The nanobody covered a surface of a YhcH/YjgK/YiaL family protein made of strands and their neighboring loops and helices, where lysines and asparagines lie among a few aromatic side chains. All structures and binding effects described here were computed, and experiments might show something different.

Target sequence: MIFTNLKDELQNKSLSKKIYECIKFTGENDLKKYEPGKYEVPGTEIKMNIDNYNTKSEDKGMWESHLKYLDVQIMLEGQEYIAVNNIHNLEEEERHVENDFLKHKGPELFRVLLKAGDVLVFYPEDVHMPGLQVEKSENVKKVVFKIDVNLL

Starting nanobody: AVQLQASGGGFVQPGGSLRLSCAASGFTFPSSTMNWFRQAPGKEREFVSEIEDDGADTYYADSVKGRFTISRDNSKNTVYLQMNSLRAEDTATYYCAKKEEDFGGPTGNFYWGQGTQVTVSS

Predicted structure:
């Protein structure tokens, strides 16, 4: 897992080329103006989702991970907590290979406050519970880039 | 196939009220999270309101909070938007949307319905 910010030039330059391209694309485009939906980053194999949802209480949280794609998550508007643990500390509950989605259960190890401009990179081993409210429910807009792990 | 048909739009004066309805078919409506979005001419489609499957948990954009009320009737497969104290800035095409439920997380894509026009003008 990598935690950075759009403005962290030194760390961002050290990232893999595909991850850096996601950060660069977000800096060069006003993604807040995109409608929610699925897109592709032009001239690349990188997919992106523009998500628009409300943060919720912890009892509605769901542990998820992915097999084929790593996530580059960048908050565009609003804020959320994302709970995190390593896949080896949680119990797999459901497996949906066709949708690149695993559901898990178990305890939180730590959480990250993701605010506008913050960047989180989740590898397949990084199990995450996104969408947790900070103090109260709020609407967030977030981009999630999907990079095939075989292209790193 | 998921089908969503929004209706109840029209012309209304500032300070007036409208009630939008969205008839749903082609999916298990009582287990689905439902949304309203709107799009003004030349602007991006924006979130308005969300209601969860149990109807107890509702969410609103700050711009409509306290003026709009989302509700649902699971026996009629219908979601409603009661719009009170309407302003000129509420003029838009209003869309109902079904959140994709396959993954159970807060993130996901939407199935979009046909929109209904709301025009707030004196």

Residues are numbered sequentially along each chain, without an antibody numbering scheme. Each mutant was made from, and compared with, the best design so far, called the template.

## Mutant 1: G105A+G108L

The CDR3 pair G105A+G108L was strongly disfavored by the calculation. Binder G105 had only grazed target M62 and E64, and G108 had grazed target D51, yet the mutant could not be placed reliably. Crowding or lost backbone freedom could be responsible, at either position.

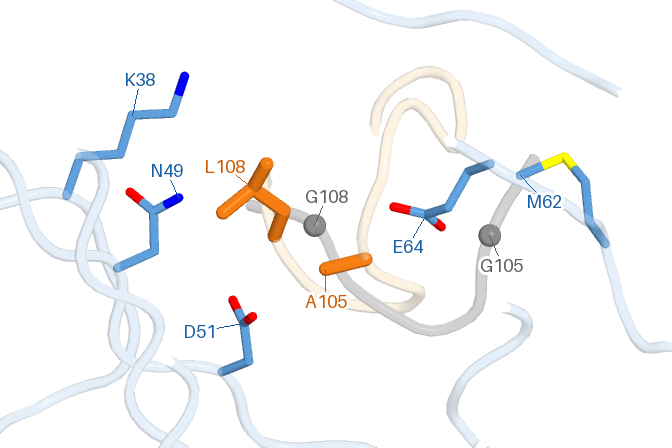
G105A+G108L near target K38, D51, M62 and E64, with old side chains gray, new ones orange and target residues blue. These views use one predicted model apiece and draw its polar contacts as dashes; some don't hold up in repeat predictions, and the text doesn't count them.

## Mutant 2: G108P+N109D

G108P+N109D, also in CDR3, was predicted to destabilize the complex severely. In the template, G108 lay lightly against target D51 and N109 rested on target K38; the mutant had no credible binding mode. Proline restricts the backbone and aspartate adds a charge, but their effects were not separated.

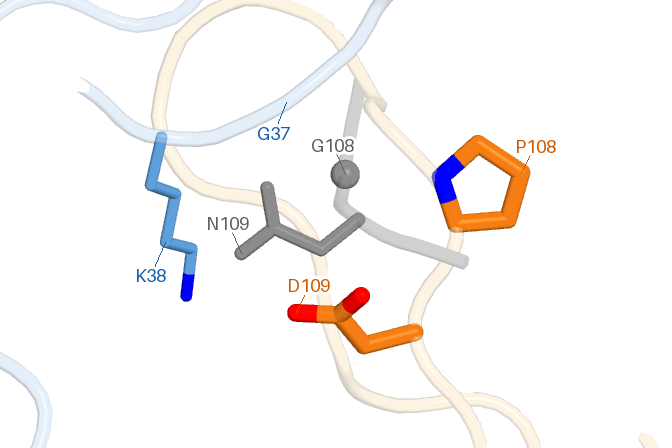
G108P+N109D beside target G37 and K38.

## Mutant 3: E50Q

In CDR2, E50Q was expected to reduce affinity sharply. The glutamate had hydrogen-bonded to target N54 and formed a salt bridge with target K56, and without it the docking became uncertain. Glutamine has nearly the same shape and can still hydrogen-bond, so the missing charge was the likely cause.

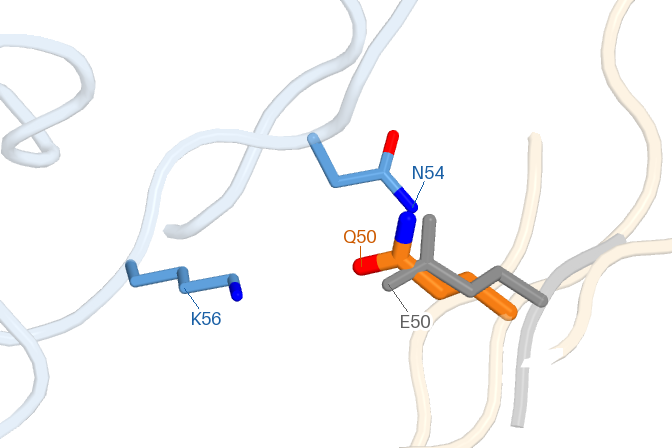
E50Q with target N54 and K56.

## Mutant 4: D102T+G105I

D102T+G105I outperformed the template in silico, and both CDR3 edits were carried forward. Binder D102 had lacked a steady partner, whereas threonine leaned on target N99. Isoleucine at 105 settled against target M62 and F101, where glycine had offered almost nothing. Binder E52 lost its packing against target K60, as did P106 against target G131. Burying nonpolar surface plausibly outweighed those losses, though neither edit can be credited alone.

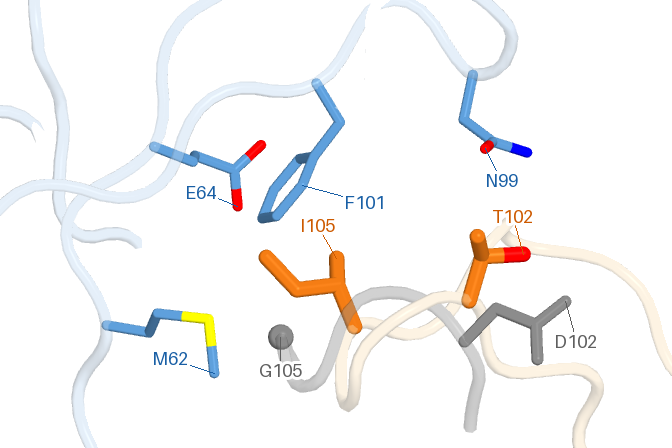
D102T+G105I among target M62, E64, N99 and F101.

## Mutant 5: S32A

The calculation favored S32A, in CDR1, and this mutant became the template. Neither serine nor alanine made a lasting contact with the target, so the contacts do not explain the gain.

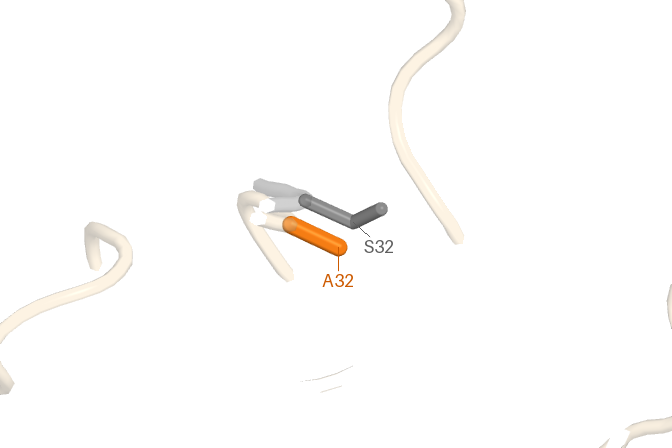
S32A, with no target residue near enough to draw.

## Mutant 6: E100T+F110V

E100T+F110V underperformed badly in silico. These CDR3 residues had gripped one short stretch of the target, binder E100 pairing with its K38 and binder F110 covering its P36. The mutant found no dependable placement, perhaps for want of the charge, the aromatic ring or both.

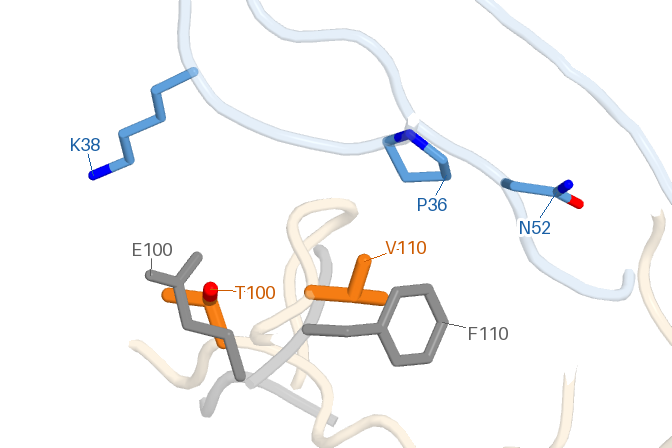
E100T+F110V near target P36, K38 and N52.

## Mutant 7: N109I

A large reduction in affinity was expected for N109I. The CDR3 asparagine had sat against target G37 and hydrogen-bonded to its backbone. Isoleucine touched target G37, K38 and N49, but its side chain cannot make that bond. Wider packing was apparently a poor substitute in such polar surroundings.

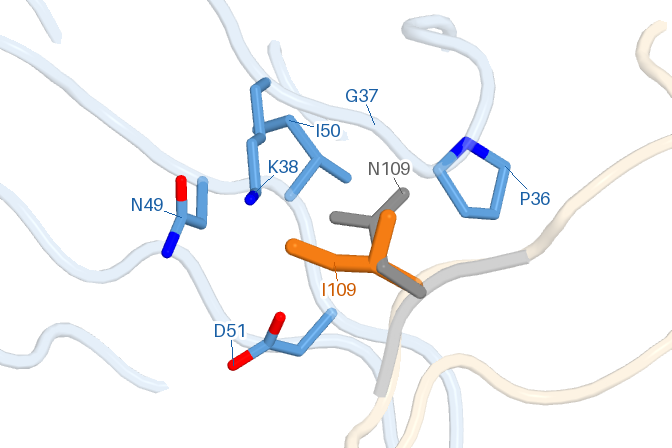
N109I among target G37, K38, N49 and their neighbors.

## Mutant 8: Y59F+G108H

Y59F+G108H was heavily disfavored by the calculation. In CDR2, Y59 had lain across target N54, K56 and S137, while in this template G108 made a backbone-to-backbone hydrogen bond with target N52. No convincing complex emerged, and either the lost hydroxyl or the bulky histidine could have contributed.

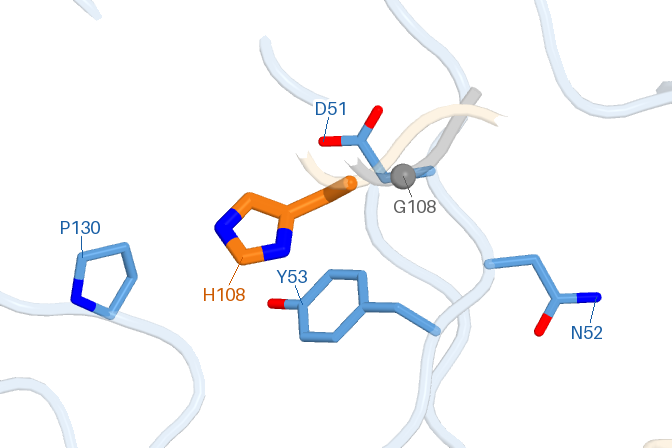
The G108H edit with target D51, N52, Y53 and P130.

## Mutant 9: E50D

E50D was predicted to destabilize the complex greatly. Binder E50 had been salt-bridged to target K56; aspartate kept the charge, but the nanobody's position became ill-defined. Since aspartate is one methylene shorter, this result and E50Q together suggest that the site needs both charge and reach.

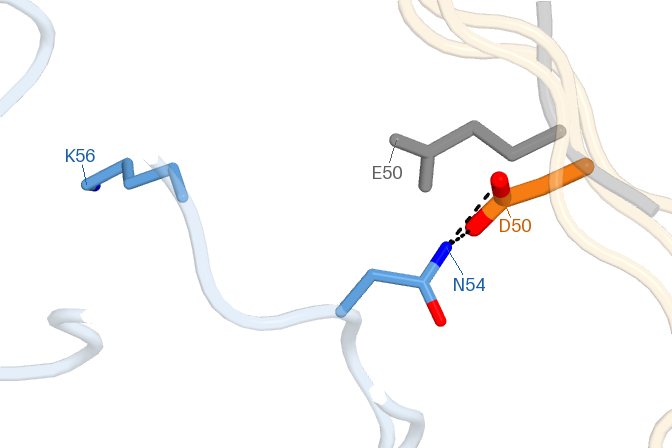
E50D beside target N54 and K56.

## Mutant 10: Y59N+E100D

Y59N+E100D underperformed the template by a wide margin in silico. One edit removed the ring lying on target N54, K56 and S137, and the other shortened the acid that reached target K38. With no trustworthy model of the complex, their shares of the loss remained unclear.

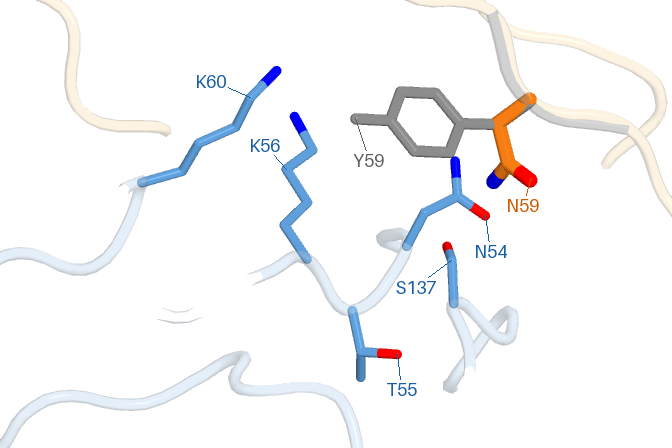
Y59N, overlaid on the earlier design's pose, near target N54, K56 and S137.

## Mutant 11: F103D

The CDR3 edit F103D was expected to reduce affinity substantially. Phenylalanine had nestled against target H96 and N99, and the aspartate mutant could not be docked with confidence. A small carboxylate is costly to bury and probably could not replace the broad face of the ring.

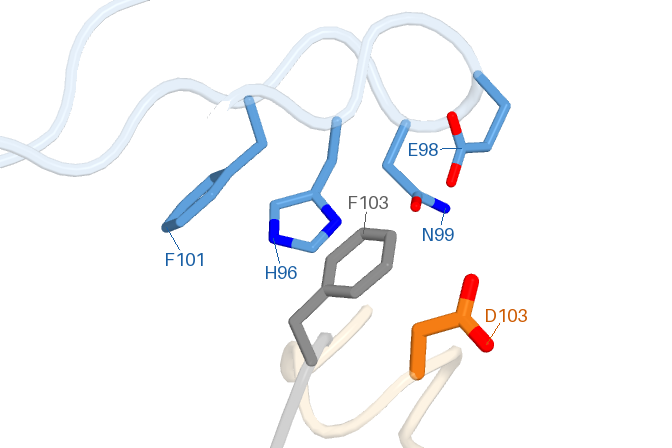
F103D with target H96, E98, N99 and F101.

## Mutant 12: G108S

G108S underperformed in silico, though less severely than the double mutants involving this position. Glycine's backbone bond to target N52 gave way to a hydrogen bond and packing between serine and target D51. Binder E100 also lost its salt bridge to target K38, and N109 its packing on target G37, suggesting that even a small side chain displaced the loop.

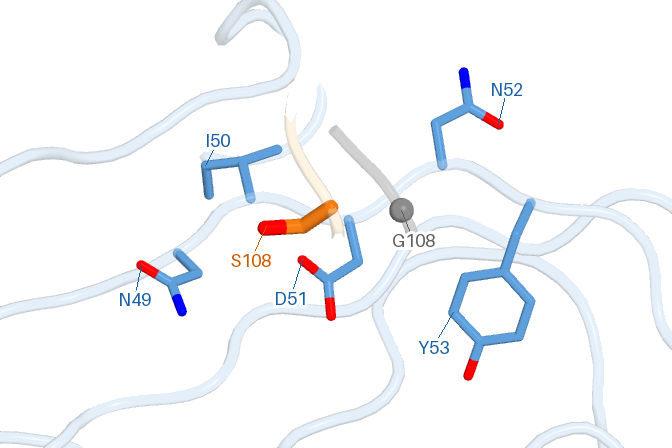
G108S alongside target N49 through Y53.

## Mutant 13: F103Q

The calculation strongly disfavored F103Q. With the ring gone from target H96 and N99, the binding mode was again unresolved. Glutamine is neutral, so the earlier F103D result probably reflected the loss of the large nonpolar side chain and not just an added charge.

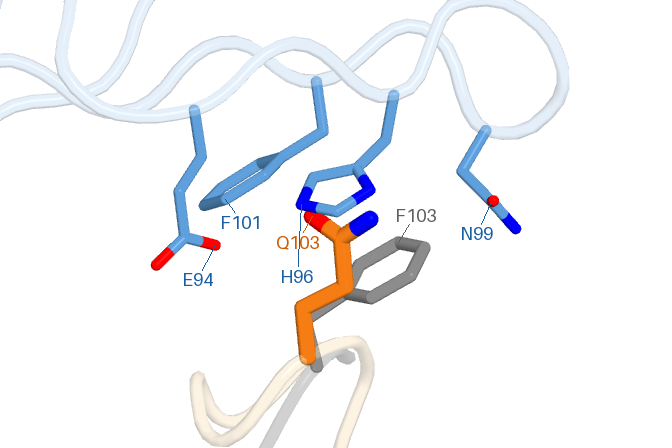
F103Q, overlaid on the earlier design's pose, near target E94, H96, N99 and F101.

## Mutant 14: Y59F

On its own, Y59F was predicted to destabilize the complex markedly. Phenylalanine stayed on target N54 but no longer engaged target K56 or S137. Binder E50 gained a hydrogen bond to target N54 and T102 a contact with target N99, evidently without compensating. The tyrosine hydroxyl may help seat the ring against the target's loops.

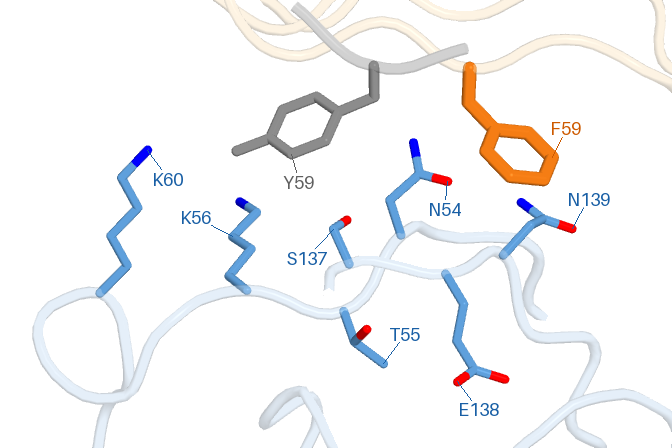
Y59F among target N54, K56, S137 and nearby residues.

## Mutant 15: Y59D+I105G

Y59D+I105G was expected to reduce affinity steeply. It stripped away two packing groups, the tyrosine on target N54, K56 and S137 and the isoleucine on target M62 and F101, and left no reliable pose. Both losses may have mattered.

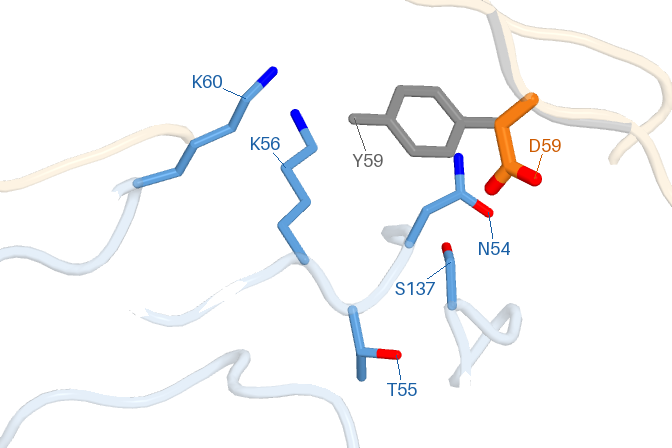
Y59D, overlaid on the earlier design's pose, near target N54, K56, K60 and S137.

## Mutant 16: K99Q

K99Q, near the start of CDR3, was predicted to stabilize the complex greatly and was kept. The binder's lysine had placed a positive charge close to target K56, whereas glutamine merely brushed target Y53. Hydrogen bonds also appeared from binder E50 to target N54 and from binder N109 to target D51. Because glutamine itself touched so little, relief of repulsion is the likeliest explanation.

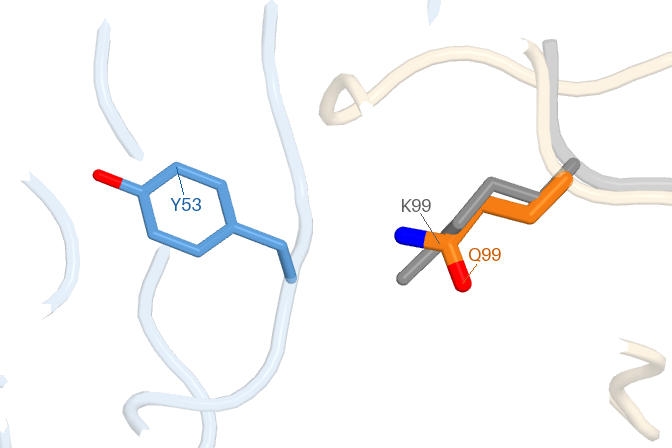
K99Q next to target Y53.

## What the predictions favor

The best design of the series carried S32A+K99Q+D102T+G105I. It far outperformed the start in silico, and its interface was modelled with confidence.

Final nanobody: AVQLQASGGGFVQPGGSLRLSCAASGFTFPSATMNWFRQAPGKEREFVSEIEDDGADTYYADSVKGRFTISRDNSKNTVYLQMNSLRAEDTATYYCAKQEETFGIPTGNFYWGQGTQVTVSS

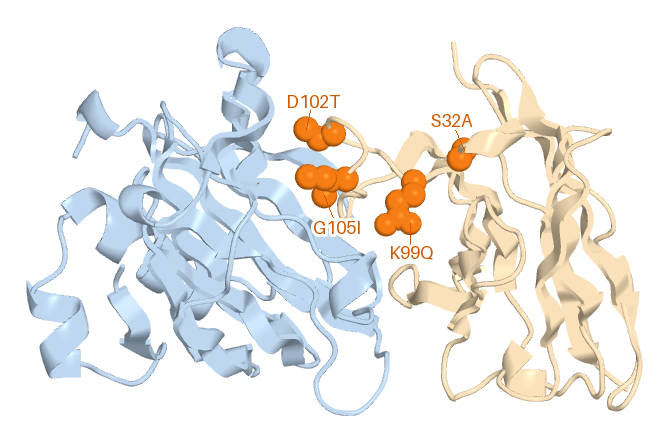
The whole final complex, with the target pale blue, the binder pale orange and side chains that differ from the start as orange spheres.

Around target K56 and K60, the predictions favor an acidic binder surface. Binder E50, E52 and D57 supplied the salt bridges, and at 50 neither glutamine nor aspartate could stand in for glutamate. Nearby, binder position 99 did better as a neutral glutamine, and 59 as a tyrosine complete with its hydroxyl.

In CDR3, they favor nonpolar packing, with F103 against target H96, N99 and F101. Binder I105 on target M62 and T102 on target F101 extended that patch, although they were favored only as a pair. Further along, the preference is for precise polar contacts: glycine at 108 for backbone pairing with target N52, and asparagine at 109 for hydrogen bonds to target D51 and the backbone of G37 and I50. Binder E100 on target K38 and F110 on target P36 and N52 also look worth keeping, though neither was tested alone. The binder's framework residues F37, R45, F47 and W112 made contacts too, but were never varied.

On the binder, the calculations argue against a positive charge near target K56, a polar replacement for F103, a hydrophobic one for N109, and adding a side chain at 108.